A binder for this bacterial DUF427 domain-containing protein faces a site of mixed chemistry. Tyrosine, tryptophan and proline rings lie among asparagines, histidines and charged side chains, across both strands and loops. A nanobody must cover the nonpolar faces while leaving the polar groups with water or another partner. Every structure and effect described here is a prediction, with no binding measurement behind it.

The target sequence is: MPEIDPNHPITVESNPRRVTVTLNGFTIASTHLARTLREASYPPVQYIPRDDVQMNLLERTQHHTHCPYKGDASYYTIVAGDVRADNAVWTYEQPKPVAREVAGYLAFYPNKVTIQEE

The starting nanobody is: QVQLVESGGGLVQAGGSLRLSCAASGRTSSIYAMGWFRQAPGKERESVAAIEWNGGYTHYADSVKGRFTISRDNSKNTVYLQMNSLKPEDTAVYYCAAQVYPGPGFENGPDYWGQGTQVTVSS

Co-folded model of the target and the binder:
Amino acid sequence: MPEIDPNHPITVESNPRRVTVTLNGFTIASTHLARTLREASYPPVQYIPRDDVQMNLLERTQHHTHCPYKGDASYYTIVAGDVRADNAVWTYEQPKPVAREVAGYLAFYPNKVTIQEE
Amino acid sequence: QVQLVESGGGLVQAGGSLRLSCAASGRTSSIYAMGWFRQAPGKERESVAAIEWNGGYTHYADSVKGRFTISRDNSKNTVYLQMNSLKPEDTAVYYCAAQVYPGPGFENGPDYWGQGTQVTVSS
Repeated sequence: MPEIDPNHPITVESNPRRVTVTLNGFTIASTHLARTLREASYPPVQYIPRDDVQMNLLERTQHHTHCPYKGDASYYTIVAGDVRADNAVWTYEQPKPVAREVAGYLAFYPNKVTIQEE
Repeated sequence: QVQLVESGGGLVQAGGSLRLSCAASGRTSSIYAMGWFRQAPGKERESVAAIEWNGGYTHYADSVKGRFTISRDNSKNTVYLQMNSLKPEDTAVYYCAAQVYPGPGFENGPDYWGQGTQVTVSS
């Protein structure tokens, strides 16, 4: 596959704004080092480095998915107090070349957590 | 913001075929994927098939692979599920669903649901 498909463009760029992820009053992540992935005409996705995520609140699951453009995703569940957000976090640990800059970064479903960008 | 309307369910004999339709309306410009779930009596709702909006990538549950085909109308707001070689175990309420945020795994991400349409496969 060519690095960029002109009918399905994917770009990654650094995001210096603060990105904060919260659930049930807990700060799950806070970073100035997110990377914004833009794909086709879809809304952008913030990918957050693991060092800025409260990994102790995350439980790796057996769920996996495949994207023909980005590769295989692994998942985490967030446990914040008595609230569980099942499979609310995905990561591409060995993404395809076009998504290389988000390898190992964590992304969150906005319908399962609150994501704010300042 | 997104409304989903299913049609095409019904009663059919084993070995038969049905075609389900789902029309999306409202703020459809944000749709990442659409697809179908089903729920049989006493069972958990399960993903059946999904199609990504850009590029048309499809995914199928193992139990329906080779028998069911998901497709999208060129009008961009309607998906279909062609169900062939139907078996009694395909009997369920079939739900159209839409995911409006980017993210892998349709089964994990749907944000909007239709009311469901009954499919009954008699032996």

Residues are numbered sequentially along each chain, without an antibody numbering scheme. At the start, the binder's CDR1 and CDR2 loops meet around target Tyr42, while CDR3 stretches from there to target Trp90 and Asn111. Each candidate is built from the current lead and compared with it, and changes always refer to the binder.

The first candidate combines Y57W in CDR2 with G105W in CDR3. Tyr57 rests on target Pro68, and Gly105 only grazes target Thr65, Tyr75 and Tyr109. The calculation strongly favors the pair, which becomes the current lead. Trp57 covers target Pro68 and Tyr69, whereas Trp105 just brushes Thr65. Nearby, binder Glu52 gains hydrogen bonds to target His8 and Tyr42, and binder Asn54 loses those to Asn7 and His8. Added nonpolar surface may help, but neither tryptophan can be credited alone.

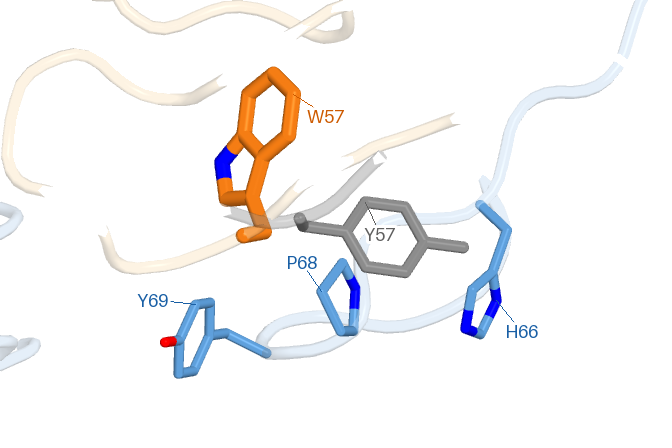
Y57W beside target His66, Pro68 and Tyr69, with the old side chain gray, the new one orange and the target blue. Each close-up shows one of several predicted models, with close polar atoms joined by dashes; the text goes by what most predictions agree on, which may be fewer bonds.

Y32L and E52Y alter two residues that lie against target Tyr42: Tyr32 in CDR1, and Glu52 in CDR2, which also hydrogen-bonds to it and to target His8. This candidate is heavily disfavored, and no reliable binding pose emerges. Leucine lacks a flat ring and tyrosine cannot copy a carboxylate's bonds, so either change could be responsible.

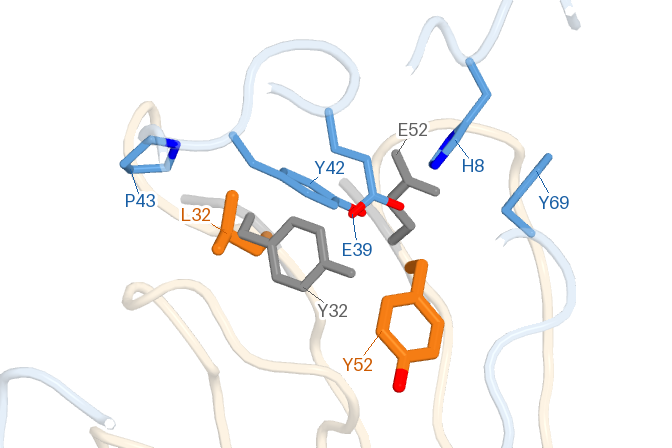
E52Y and Y32L near target His8, Glu39, Tyr42 and Tyr69.

In CDR3, V100Y enlarges a valine that scarcely reaches target Pro43, and Y101F removes the hydroxyl from a ring lying on target Val45, Trp90 and Pro110. The calculation is indifferent, and the lead stands. Phe101 keeps the same partners and Tyr100 remains marginal, suggesting that the old hydroxyl contributes little.

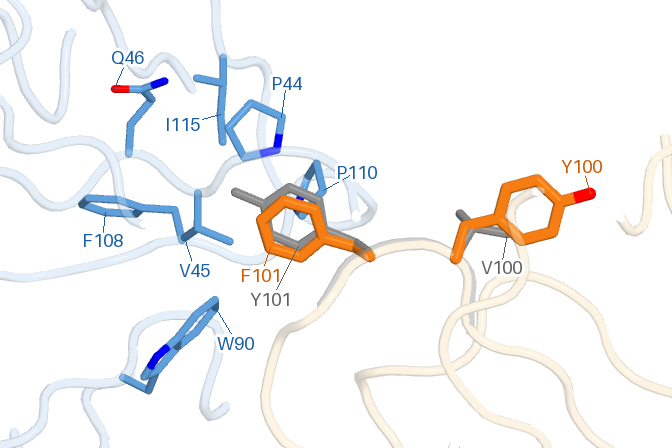
Y101F and V100Y near target Val45, Trp90 and Pro110.

The next candidate repeats V100Y and Y101F and adds P110V, at a CDR3 proline whose backbone hydrogen-bonds to target Asn111. It is disfavored by the calculation. Val110 hardly contacts Asn111, and binder Asn108 loses its bond to the backbone of target Asn87. Since the other two changes were neutral together, P110V accounts for the decline in this setting, perhaps by loosening the loop.

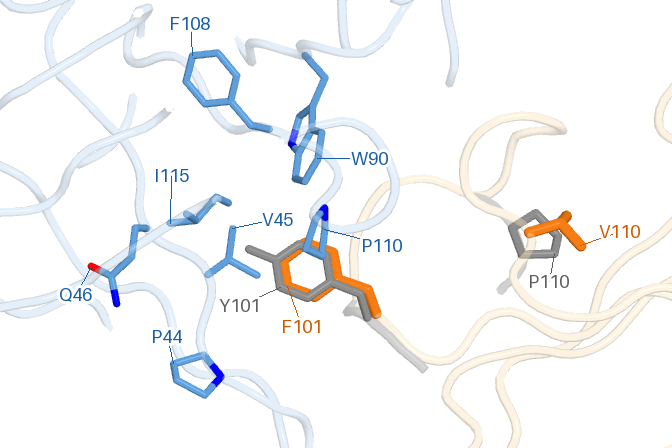
Y101F and P110V, with target Val45, Trp90 and Pro110 among the residues drawn.

P110V is now joined by W57Y and Y101L. The residues replaced touch, respectively, target Asn111, the Pro68 and Tyr69 pair, and the patch of Val45, Trp90 and Pro110. The calculation favors this set, and all three changes pass into the current lead. Tyr57 retains both partners, and Leu101 sits on target Pro43 and Pro110. Binder Ser30 reaches Pro43, and Asn54 recovers its bonds to target Asn7 and His8, although Glu52 loses its own to His8. Leucine may let the loops settle differently, but its share is not isolated. A change that hurts in one setting can evidently belong to a favored combination.

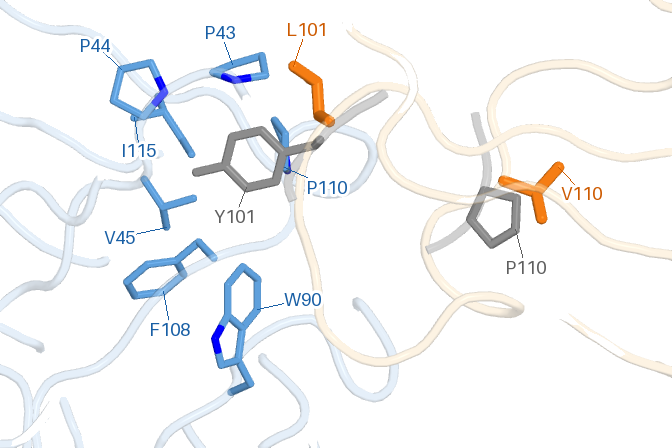
Y101L and P110V, with target Pro43, Val45, Trp90 and Pro110 among the residues drawn.

S30T, L101Y and N108Y follow. Ser30 and Leu101 both contact target Pro43, while Asn108 in CDR3 lies on target Tyr109 and hydrogen-bonds to Asn87, Asn111 and Lys112. The result is strongly disfavored. Thr30 has no persistent contact, and Tyr101 returns to its former patch. Tyr108 leans on target Asp86 and Lys112 but keeps only the backbone bond to Asn111. Trading a small amide's hydrogen bonds for bulk is a plausible cost.

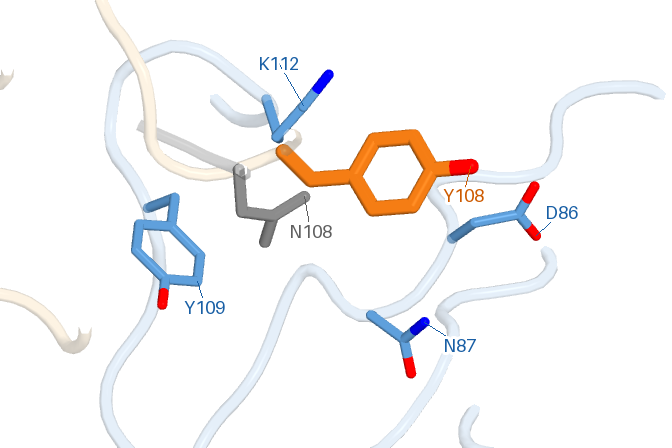
N108Y among target Asp86, Asn87, Tyr109 and Lys112.

Another candidate carries Y32P, G109N and D111Y. Tyr32 lies against target Tyr42, while binder Gly109 and Asp111, both in CDR3, only skim target Asn111 and, for the glycine, Tyr109. The calculation disfavors it by a wide margin. The nanobody adopts a different pose, with Pro32 still on Tyr42, Asn109 at the fringe and Tyr111 without a steady partner. Adding a proline and removing a glycine both restrict the backbone, which may reshape the loops.

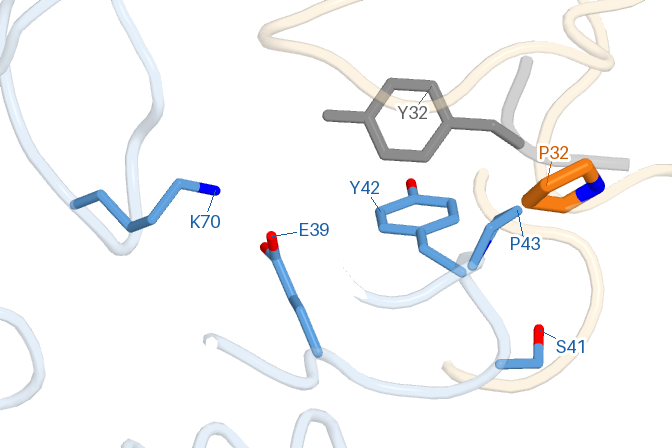
Y32P near target Glu39, Tyr42 and Pro43.

G103A, P104S and G109I all fall within CDR3. Pro104 sits on target Trp90, and the two glycines make only glancing contacts, both with target Tyr109. Here too the candidate is sharply disfavored, and its placement is uncertain. Serine gives up the proline ring's fit against tryptophan, and the glycines may permit turns that other residues resist.

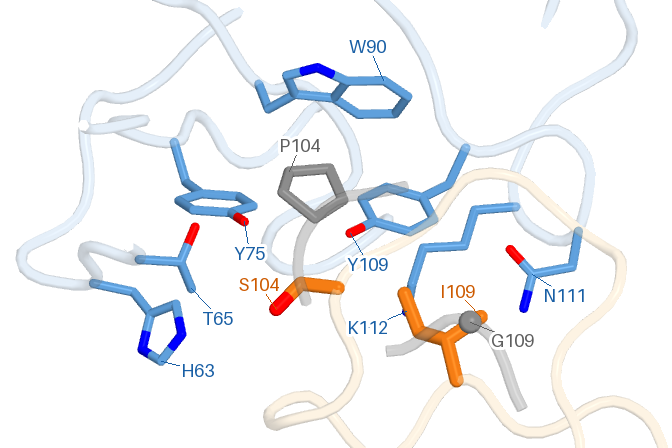
P104S and G109I overlaid on the lead's pose, near target Tyr75, Trp90, Tyr109 and Asn111.

N54Y, W105L and N108Q replace three well-connected residues. Asn54 hydrogen-bonds to target Asn7, His8 and Tyr42, and Asn108 holds its polar network. Trp105, in the current lead, spreads over target His63, Thr65, Tyr75 and Asn87. The calculation strongly disfavors the trio and finds no dependable pose. Leucine offers less surface than tryptophan, and the two longer side chains probably misplace their hydrogen-bonding groups.

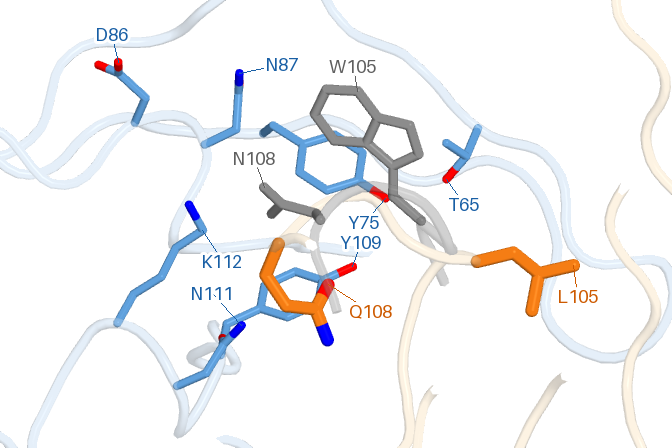
N108Q and W105L overlaid on the lead's pose, near target Thr65, Tyr75, Asn87 and Lys112.

Y32W enlarges the ring on target Tyr42, W53N shrinks a CDR2 residue that just grazes it, and N108D charges the amide bonded to target Asn87 and Lys112. This combination is greatly disfavored, with no trustworthy complex to inspect. Crowding at Tyr42 or the loss of a hydrogen-bond donor at position 108 might contribute.

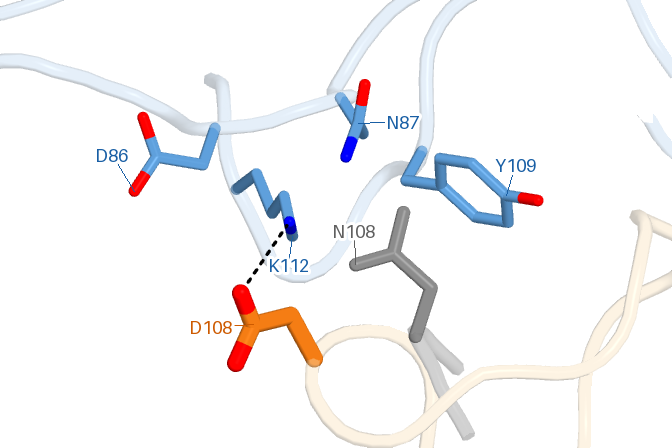
N108D beside target Asp86, Asn87, Tyr109 and Lys112.

N54Y and N108D next appear with Y57V, altering both hydrogen-bonding asparagines and the ring on target Pro68 and Tyr69. The calculation weighs heavily against the candidate. Val57 keeps both partners, but Tyr54 retains only target Tyr42, which binder Glu52 releases. Asp108 forms a salt bridge with target Lys112 while losing Asn87, Tyr109 and Asn111. The new charge pair apparently cannot repay the losses across the two polar networks.

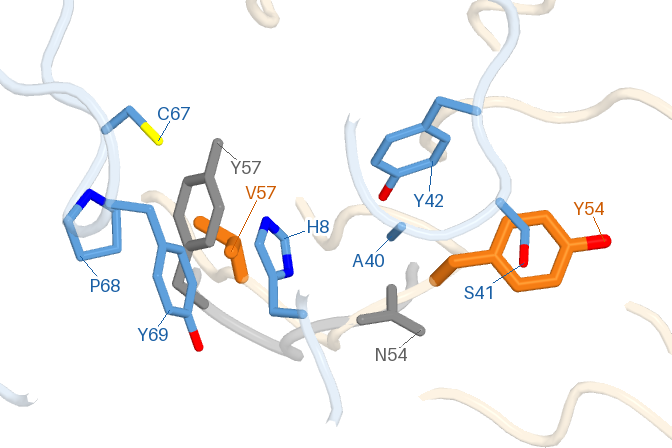
N54Y and Y57V near target His8, Tyr42, Pro68 and Tyr69.

Binder Glu52 bonds to target Tyr42 but lies near the like charge of target Glu39. E52S removes its charge, and P102Y enlarges a CDR3 proline seated on target Pro43 and Val45. The pair is strongly disfavored and yields no convincing pose. Serine may be too short to reach Tyr42, and tyrosine too large for the proline's seat.

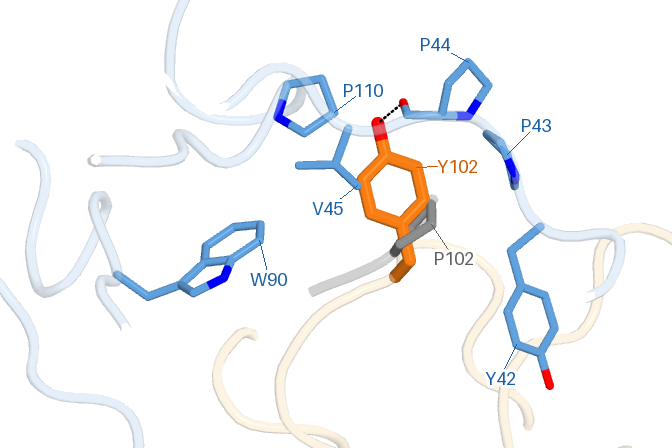
P102Y near target Tyr42, Pro43, Val45 and Trp90.

E52Q neutralizes the same glutamate while preserving its length, and Q99D acidifies a CDR3 residue at the edge of target Tyr109. Again the calculation is firmly unfavorable, and the pose is unresolved. Any relief of repulsion from target Glu39 fails to show, although Asp99 could be masking it.

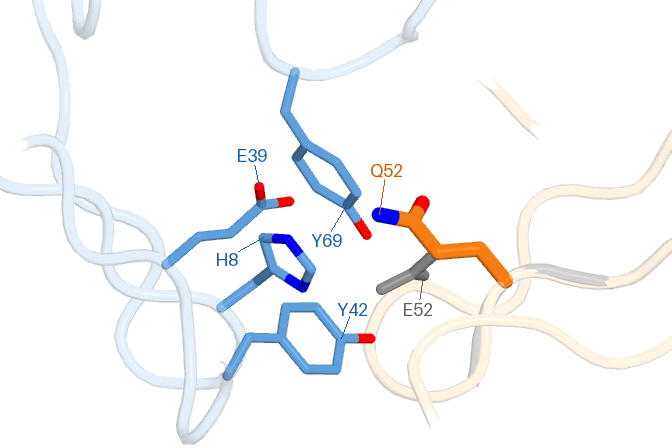
E52Q overlaid on the lead's pose, near target His8, Glu39, Tyr42 and Tyr69.

Y57W returns at the contact with target Pro68 and Tyr69, this time with V100D at the margin of target Pro43. The candidate is disfavored by a large amount. Trp57 keeps its partners, but Asp100 makes no lasting contact, binder Ser30 leaves Pro43, and Asn54 loses its bonds to target Asn7 and His8. Because an earlier lead contained Trp57, suspicion falls on the new charge in nonpolar surroundings, though this is unproven.

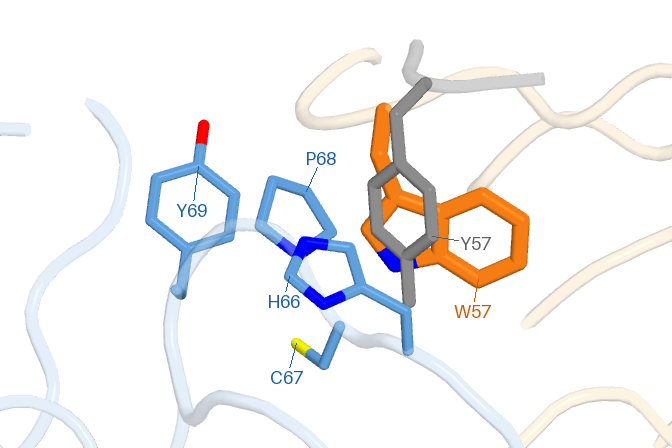
Y57W beside target His66, Cys67, Pro68 and Tyr69.

Y32W, E52D and G55Q all border target Tyr42, which Tyr32 covers, Glu52 hydrogen-bonds to and Gly55 in CDR2 lightly touches. The calculation strongly disfavors them and cannot place the nanobody with confidence. Aspartate keeps the charge but shortens its reach, while the other two changes add bulk where space may be scarce.

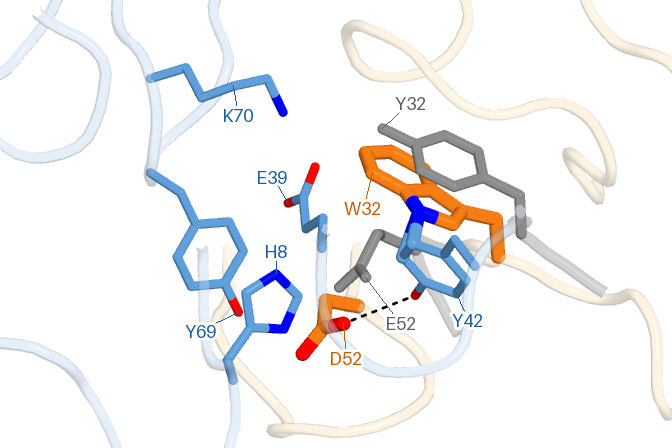
E52D and Y32W near target His8, Glu39, Tyr42 and Tyr69.

Y57F removes the hydroxyl from the ring on target Pro68 and Tyr69, and D111N neutralizes a residue with only a faint contact to target Asn111. These conservative changes are heavily disfavored. Both new residues keep the old contacts, which leaves the size of the effect largely unexplained. One clue lies elsewhere, as binder Asn54 exchanges its bonds to target Asn7 and His8 for one to Ser41.

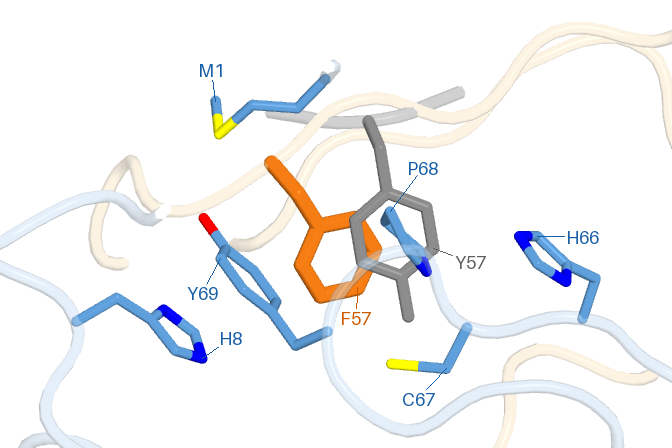
Y57F near target His8, His66, Pro68 and Tyr69.

I31L alters a CDR1 residue at the rim of target Tyr42, and P102R replaces the proline on target Pro43 and Val45. The calculation comes down strongly against this pair, and no credible pose results. A long, charged arginine seems poorly suited to that nonpolar spot.

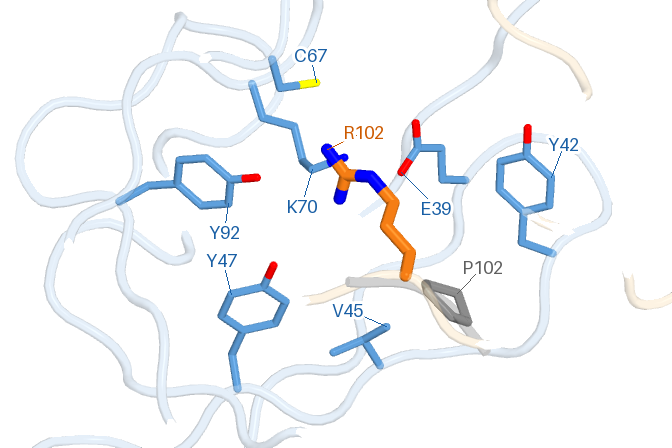
P102R overlaid on the lead's pose, near target Glu39, Tyr42, Val45 and Tyr47.

Y57N puts a small amide in place of the ring on target Pro68 and Tyr69, while P102F offers target Pro43 and Val45 a larger nonpolar partner. This candidate is also far less favored than the lead, and its pose is uncertain. Tyrosine, arginine and phenylalanine at position 102 all accompany this outcome, suggesting a need for proline's compact, rigid shape, though none is tested alone.

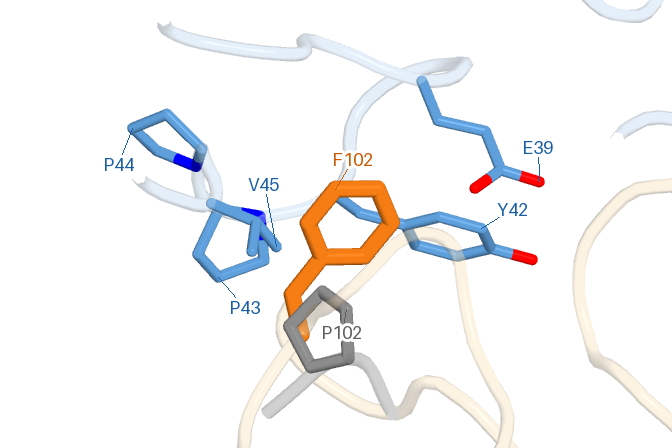
P102F overlaid on the lead's pose, near target Tyr42, Pro43 and Val45.

The best design overall is therefore the lead from the fifth candidate, which differs from the start by Y101L, G105W and P110V. The calculation strongly favors it over the starting nanobody and models its interface with confidence.

Its sequence is: QVQLVESGGGLVQAGGSLRLSCAASGRTSSIYAMGWFRQAPGKERESVAAIEWNGGYTHYADSVKGRFTISRDNSKNTVYLQMNSLKPEDTAVYYCAAQVLPGPWFENGVDYWGQGTQVTVSS

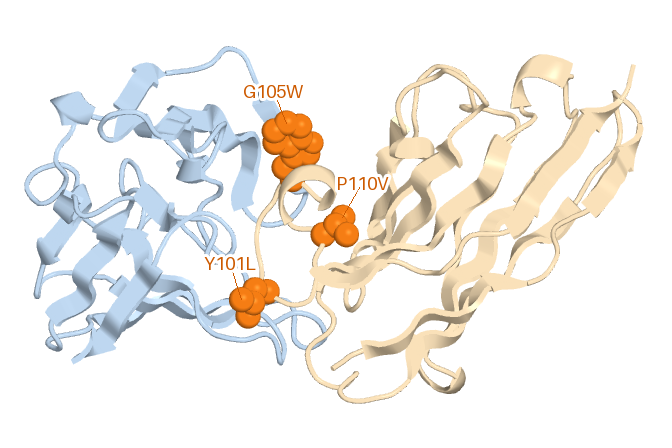
The final complex, with the target pale blue, the binder pale orange and the side chains that differ from the start as orange spheres.

The predictions favor a binder that matches each patch of this target separately, though most evidence comes from combined changes. Target Tyr42 is best served by binder Tyr32 and Glu52, despite the nearby Glu39, and target Pro68 and Tyr69 by tyrosine or tryptophan at position 57. In CDR3, the favored nonpolar contacts are Leu101 on target Pro43 and Pro110, Pro102 on Pro43 and Val45, Pro104 on Trp90, and a broad Trp105 across His63, Thr65, Tyr75 and Asn87.

At the polar ends of the site, the predictions favor small neutral amides: binder Asn54 for target Asn7 and His8, and binder Asn108 for target Asn87, Asn111 and Lys112. They argue against enlarging either asparagine, replacing Pro102, Pro104 or the loop glycines, and placing aspartate at positions 99, 100 or 108, even where a salt bridge can form.